# Designing a nanobody against a bacterial DUF427 protein

The target was a bacterial DUF427 domain-containing protein, and the sequence used may represent just one domain of it.

Target sequence: MTQHDSGSRPVHIPTAEYPITVTPTGRHVTVRVGGEVVAETDHALTLQEADRPAVQYIPMDDVNGELLSRTTTSSYCPFKGDAAYYTVTTAAGQTVADVIWTYEQPFPAVAAIAGHIAFYPDKADISVGQD

The binder was a nanobody (VHH), with this starting sequence: QVQLVESGGGLVQPGGSLRLSCAASGFTDDIYQYAWFRQAPGKEREGVSWLRVRSGGTTYVDSVKDRFTISRHNANNTVYLQMNMLKPEDTAIYYCAARRGRFFGRSAEKYDYWGQGTQVTVSS

The target site centred on a loop running from Met60 through Asp61, Asp62 and Val63 to Asn64, followed by Gly65 and Glu66 in a helix. Strands contributed Pro59, Leu68, Tyr86 and Ile117, and other loops supplied His43 and Gly115. Numbering here is sequential along each chain and follows no antibody scheme. Nothing was measured experimentally: all structures and effects on binding were computational predictions.

In the starting model, the binder's CDR2 faced the target's aspartates, while CDR3 lay along the stretch from Met60 to Glu66. Each variant was made from the current lead, the best design so far, and compared with it.

## CDR2 and the target's aspartates

Mutating binder arginine 52 to tyrosine was predicted to impair binding severely. Arg52 had rested against target Asp61 and formed a salt bridge with Asp62. With tyrosine, the nanobody could not be placed reliably, possibly because a neutral ring could not replace the charge pairing.

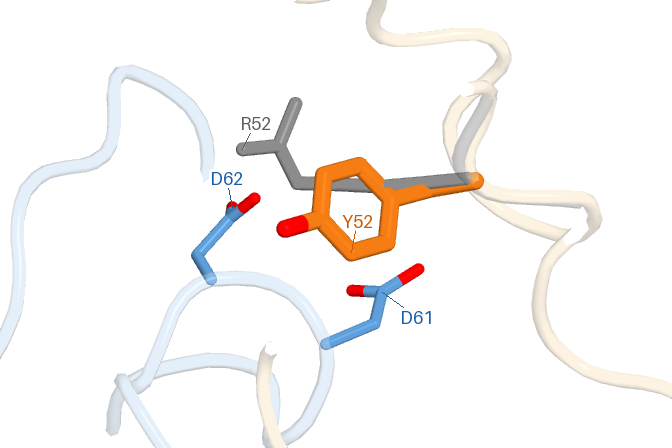
Arginine 52 to tyrosine, overlaid on the earlier pose near target Asp61 and Asp62, with the old side chain gray, the new one orange and target residues blue. Dashes in these pictures mark polar contacts in a single prediction; a bond that most other predictions lack is treated as absent in the text.

Changing arginine 52 to lysine ranked better, and this variant became the current lead. Lys52 kept the contact with target Asp61 and the salt bridge to Asp62, and added a hydrogen bond to the Asp61 backbone. A more compact cation apparently suited this acidic spot, even though binder Glu109 now sat near the similarly charged target Glu66.

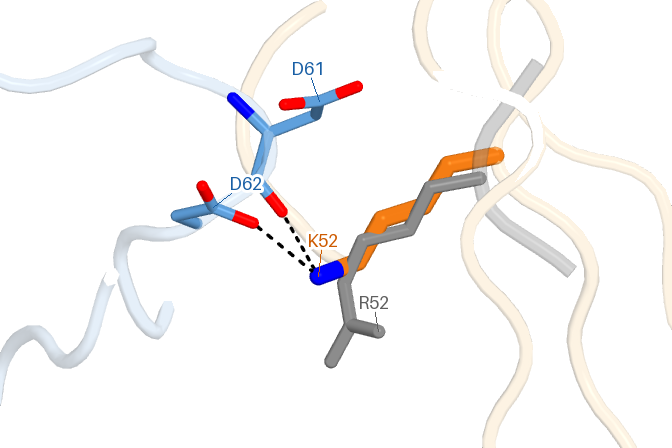
Arginine 52 to lysine, beside target Asp61 and Asp62.

## CDR3, the hydrophobic patch and Glu66

The variant taking binder phenylalanine 103 to leucine ranked far worse. Phe103 had nestled among target Met60, Val63, Gly65, Leu68, Tyr86 and Ile117, a largely hydrophobic patch. Leucine gave no dependable model of the complex, suggesting that hydrophobicity alone was insufficient.

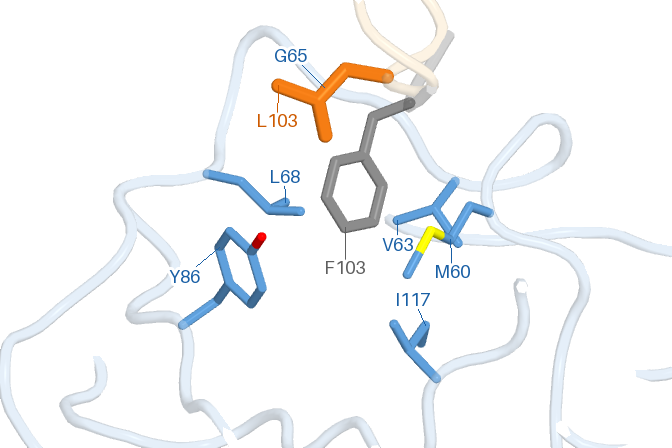
Phenylalanine 103 to leucine, overlaid on the earlier pose among target Met60, Val63, Leu68, Tyr86 and Ile117.

Mutating phenylalanine 103 to methionine was also predicted to impair binding greatly, and the binder's placement became uncertain. Methionine is nonpolar and flexible, but it probably could not reproduce the broad, flat surface that the ring had offered the patch.

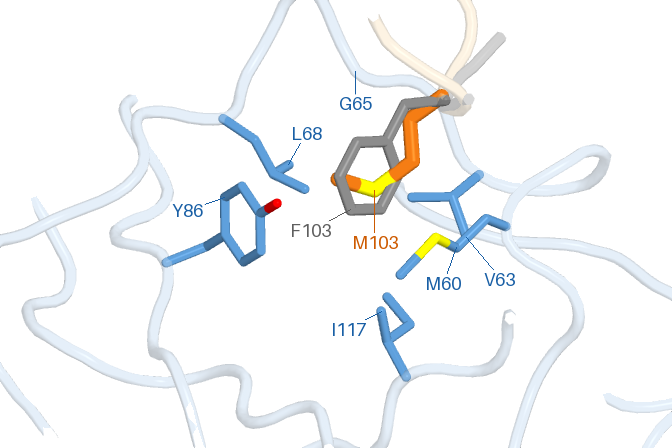
Phenylalanine 103 to methionine, with target Met60, Val63, Leu68, Tyr86 and Ile117.

Further along CDR3, serine 107 to histidine ranked worse. Ser107 had hydrogen-bonded to target Glu66 through its backbone and side chain. His107 preserved that bonding and also leaned against Glu66, while binder Glu109 no longer crowded that negative charge. These seemingly favorable contacts did not explain the decline.

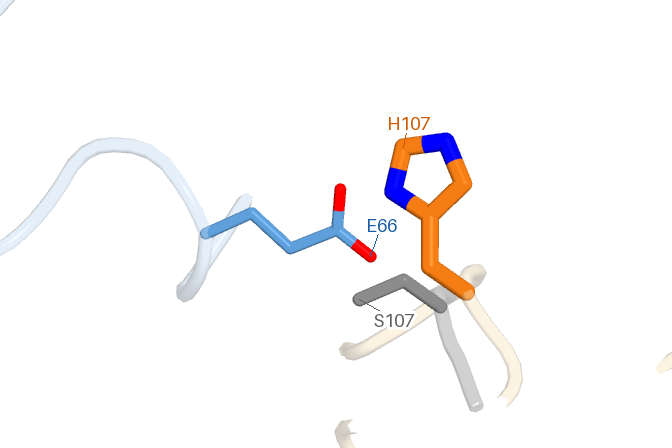
Serine 107 to histidine, beside target Glu66.

Changing binder phenylalanine 104 to arginine ranked far worse. Phe104 had formed backbone-to-backbone hydrogen bonds with target Val63 and Gly65. Arginine has the same backbone groups, yet no trustworthy complex emerged, so the side chain may have influenced how CDR3 presented them.

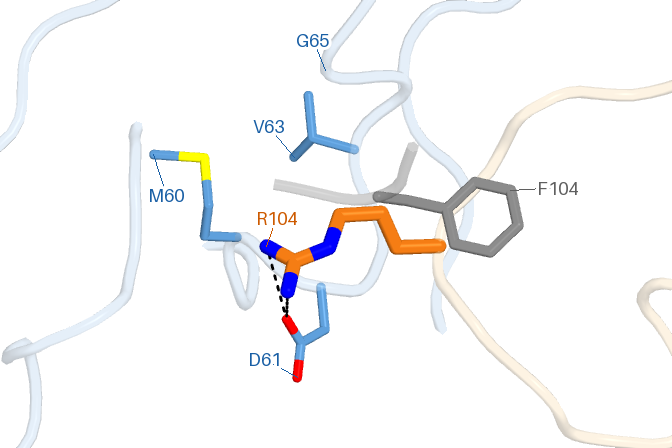
Phenylalanine 104 to arginine, with target Met60, Asp61, Val63 and Gly65.

Binding was predicted to be greatly impaired by mutating phenylalanine 103 to tyrosine. The original ring had fitted against the target's hydrophobic patch, whereas this variant had no well-defined position. Tyrosine adds only a hydroxyl, which may have lacked either room or a polar partner there.

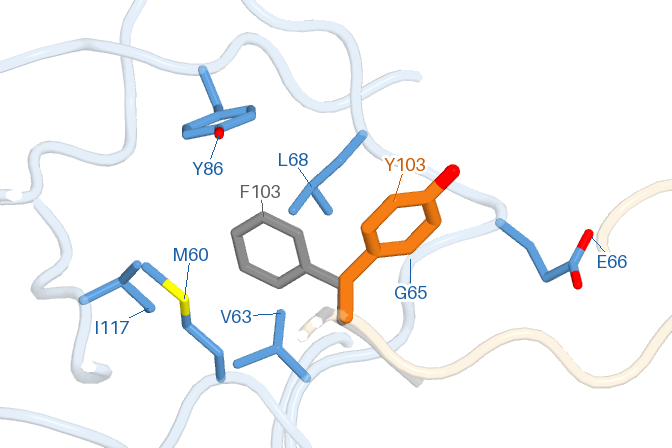
Phenylalanine 103 to tyrosine, overlaid on the earlier pose among target Met60, Val63, Glu66, Leu68, Tyr86 and Ile117.

The binder mutation serine 107 to glycine ranked far worse. It removed the hydroxyl that had bonded to target Glu66, and the complex could no longer be modelled with confidence. Glycine's extra backbone freedom may also have loosened CDR3.

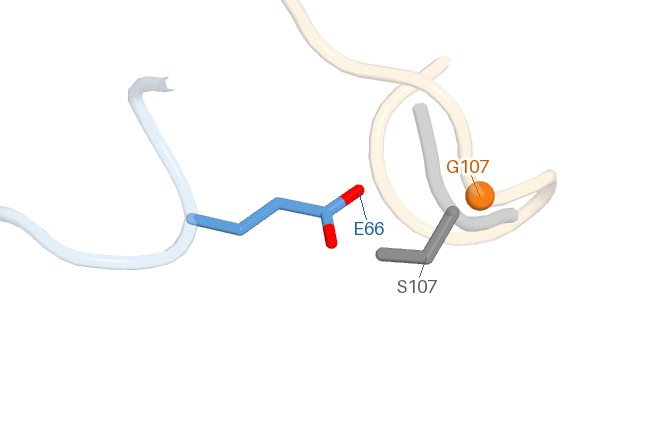
Serine 107 to glycine, next to target Glu66.

Mutating phenylalanine 104 to asparagine was predicted to impair binding. Binder Asn104 made the same main-chain hydrogen bonds to target Val63 and Gly65 as Phe104, so the contacts left the loss unexplained. The current lead still carried Lys52 as its only mutation.

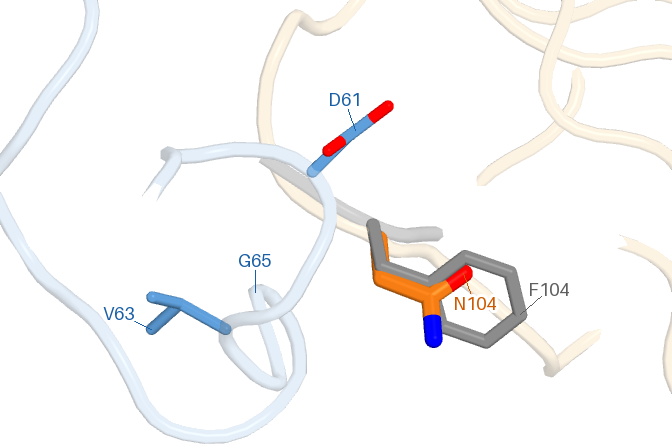
Phenylalanine 104 to asparagine, with target Asp61, Val63 and Gly65.

## CDR2 near His43 and Pro59

Changing binder serine 55 to arginine was predicted to improve binding, and Arg55 joined Lys52 in the current lead. Serine had only grazed target Asp61. The longer arginine reached target His43 and Pro59 and formed salt bridges with Asp61 and Asp62. Both its reach and its positive charge plausibly helped beside the acidic loop.

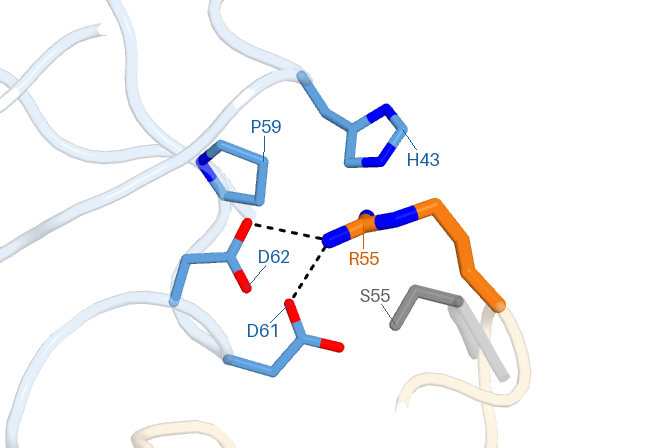
Serine 55 to arginine, with target His43, Pro59, Asp61 and Asp62.

## Both CDRs along the stretch from Met60 to Glu66

Against this new lead, serine 107 to aspartate ranked worse. Binder Asp107 kept the backbone hydrogen bond to target Glu66 and pressed against that residue, but the side-chain hydrogen bond was gone. Repulsion between the neighboring carboxylates probably added to the cost.

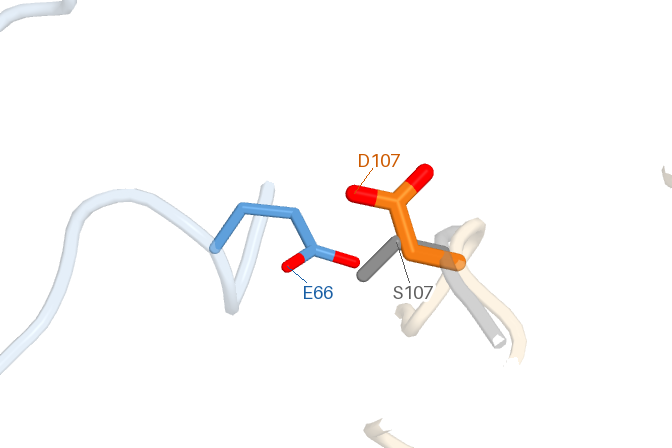
Serine 107 to aspartate, beside target Glu66.

A far worse ranking followed the mutation of binder phenylalanine 104 to lysine. Where Phe104 had paired with the backbone of target Val63 and Gly65, the variant found no reliable arrangement. Together with the arginine result, this suggested that a long cation was poorly tolerated here, despite the target's nearby acidic residues.

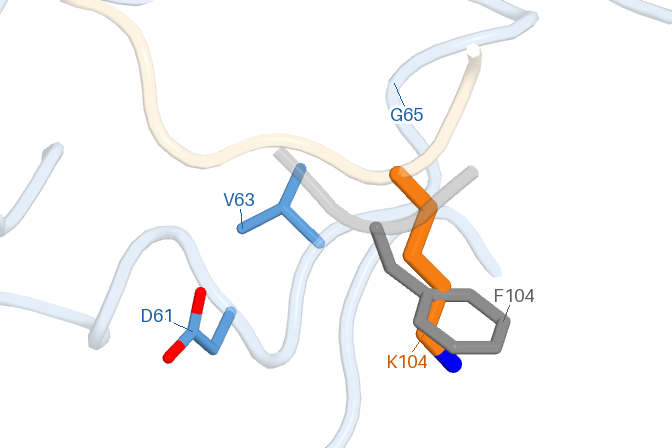
Phenylalanine 104 to lysine, with target Asp61, Val63 and Gly65.

In CDR2, lysine 52 to asparagine was predicted to impair binding sharply. Asn52 still touched and hydrogen-bonded to target Asp61, but lost lysine's bond to the Asp61 backbone and its salt bridge with Asp62. Both neutral residues tried at this position had fared badly, pointing to a need for positive charge.

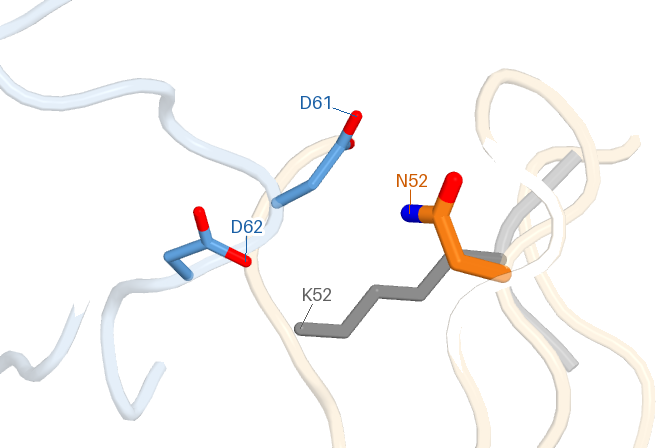
Lysine 52 to asparagine, beside target Asp61 and Asp62.

The variant changing binder phenylalanine 104 to tyrosine ranked worse. Tyr104 retained the backbone bonds to target Val63 and Gly65 and gained packing against Asp62, Val63 and Asn64. The broader contact brought no predicted benefit and gave no clear reason for the decline.

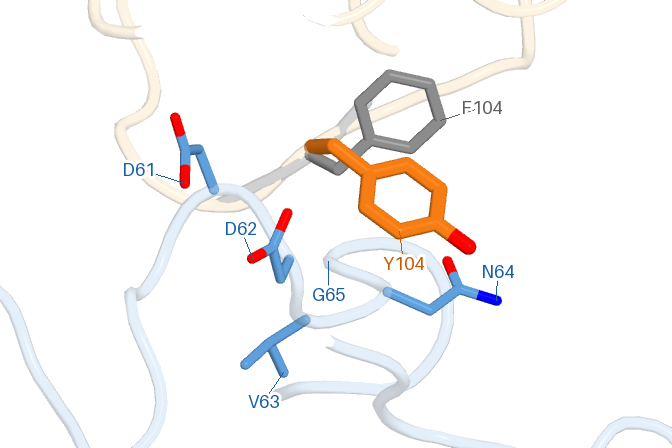
Phenylalanine 104 to tyrosine, with target Asp61, Asp62, Val63, Asn64 and Gly65.

Mutating arginine 102 to tyrosine, in CDR3, ranked far worse. Both residues lay against target Met60 and shared a main-chain hydrogen bond with Asp61, so the contacts did not account for the drop. Losing a positive charge near an acidic surface was one possible cause.

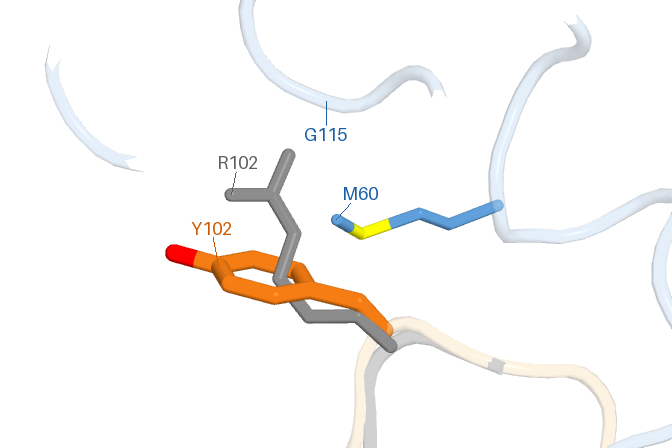
Arginine 102 to tyrosine, with target Met60 and Gly115.

Phenylalanine 103 to tyrosine, now made in the lead carrying Arg55, was again predicted to impair binding severely. Phe103's fit in the target's hydrophobic patch once more gave way to an uncertain complex. The added CDR2 contacts apparently could not compensate for the hydroxyl.

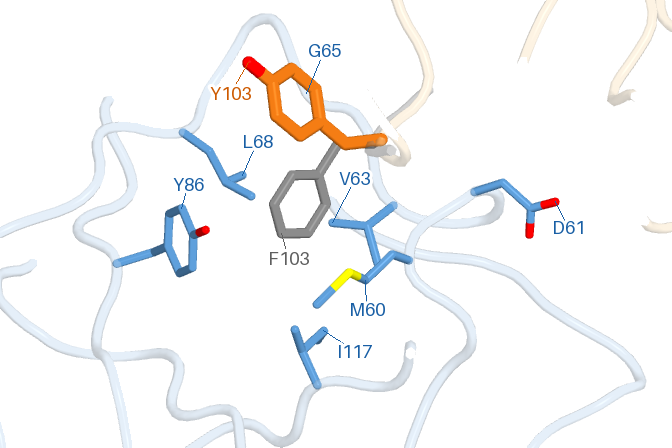
Phenylalanine 103 to tyrosine, overlaid on the earlier pose among target Met60, Asp61, Val63, Leu68, Tyr86 and Ile117.

Changing arginine 54 to serine, in CDR2, ranked better and was kept. Arg54 had made only glancing contact with target Asp61 and Gly115, and Ser54 just brushed Asp61. The contacts offered little explanation, although shedding a long, underused cation beside binder Lys52 and Arg55 may have eased crowding or repulsion.

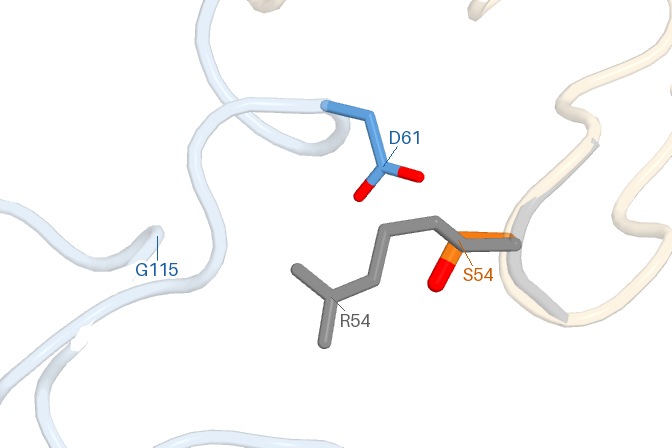
Arginine 54 to serine, with target Asp61 and Gly115.

## The interface as a whole

The best design combined arginine 52 to lysine, arginine 54 to serine and serine 55 to arginine, all in CDR2. It ranked far better than the starting nanobody, and its interface was predicted with confidence.

Final sequence: QVQLVESGGGLVQPGGSLRLSCAASGFTDDIYQYAWFRQAPGKEREGVSWLKVSRGGTTYVDSVKDRFTISRHNANNTVYLQMNMLKPEDTAIYYCAARRGRFFGRSAEKYDYWGQGTQVTVSS

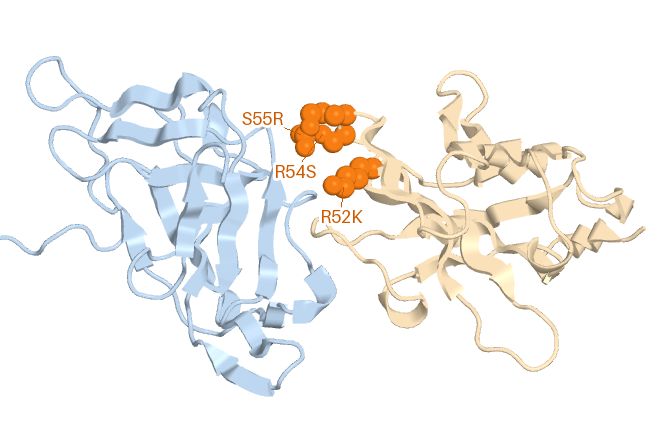
The final complex, with the target pale blue, the binder pale orange and side chains that differ from the start as orange spheres.

In this model, binder Lys52 kept its bonds to target Asp61 and Asp62. Arg55 lay against target His43 alone, so its earlier salt bridges were not a consistent feature. In CDR3, Phe103 sat among target Met60, Val63, Leu68, Tyr86 and Ile117, flanked by the backbone hydrogen bonds of binder Arg102 and Phe104. Binder Arg106, Ser107 and Lys110 gathered around target Glu66.

For CDR3, the predictions favored phenylalanine at 103 for the hydrophobic patch, where even leucine, methionine and tyrosine were costly. They preferred phenylalanine at 104, especially over arginine or lysine, and arginine over tyrosine at 102. At 107 they favored serine, a small, neutral hydrogen-bond donor for target Glu66, over glycine, bulkier histidine or acidic aspartate.

For CDR2, the predictions favored a positive charge at 52 facing the target's aspartates, with lysine ahead of arginine and the neutral replacements far behind. They also favored a long arginine at 55 and a small serine at 54. On this acidic site, the predicted value of a positive charge depended on exactly where the binder placed it.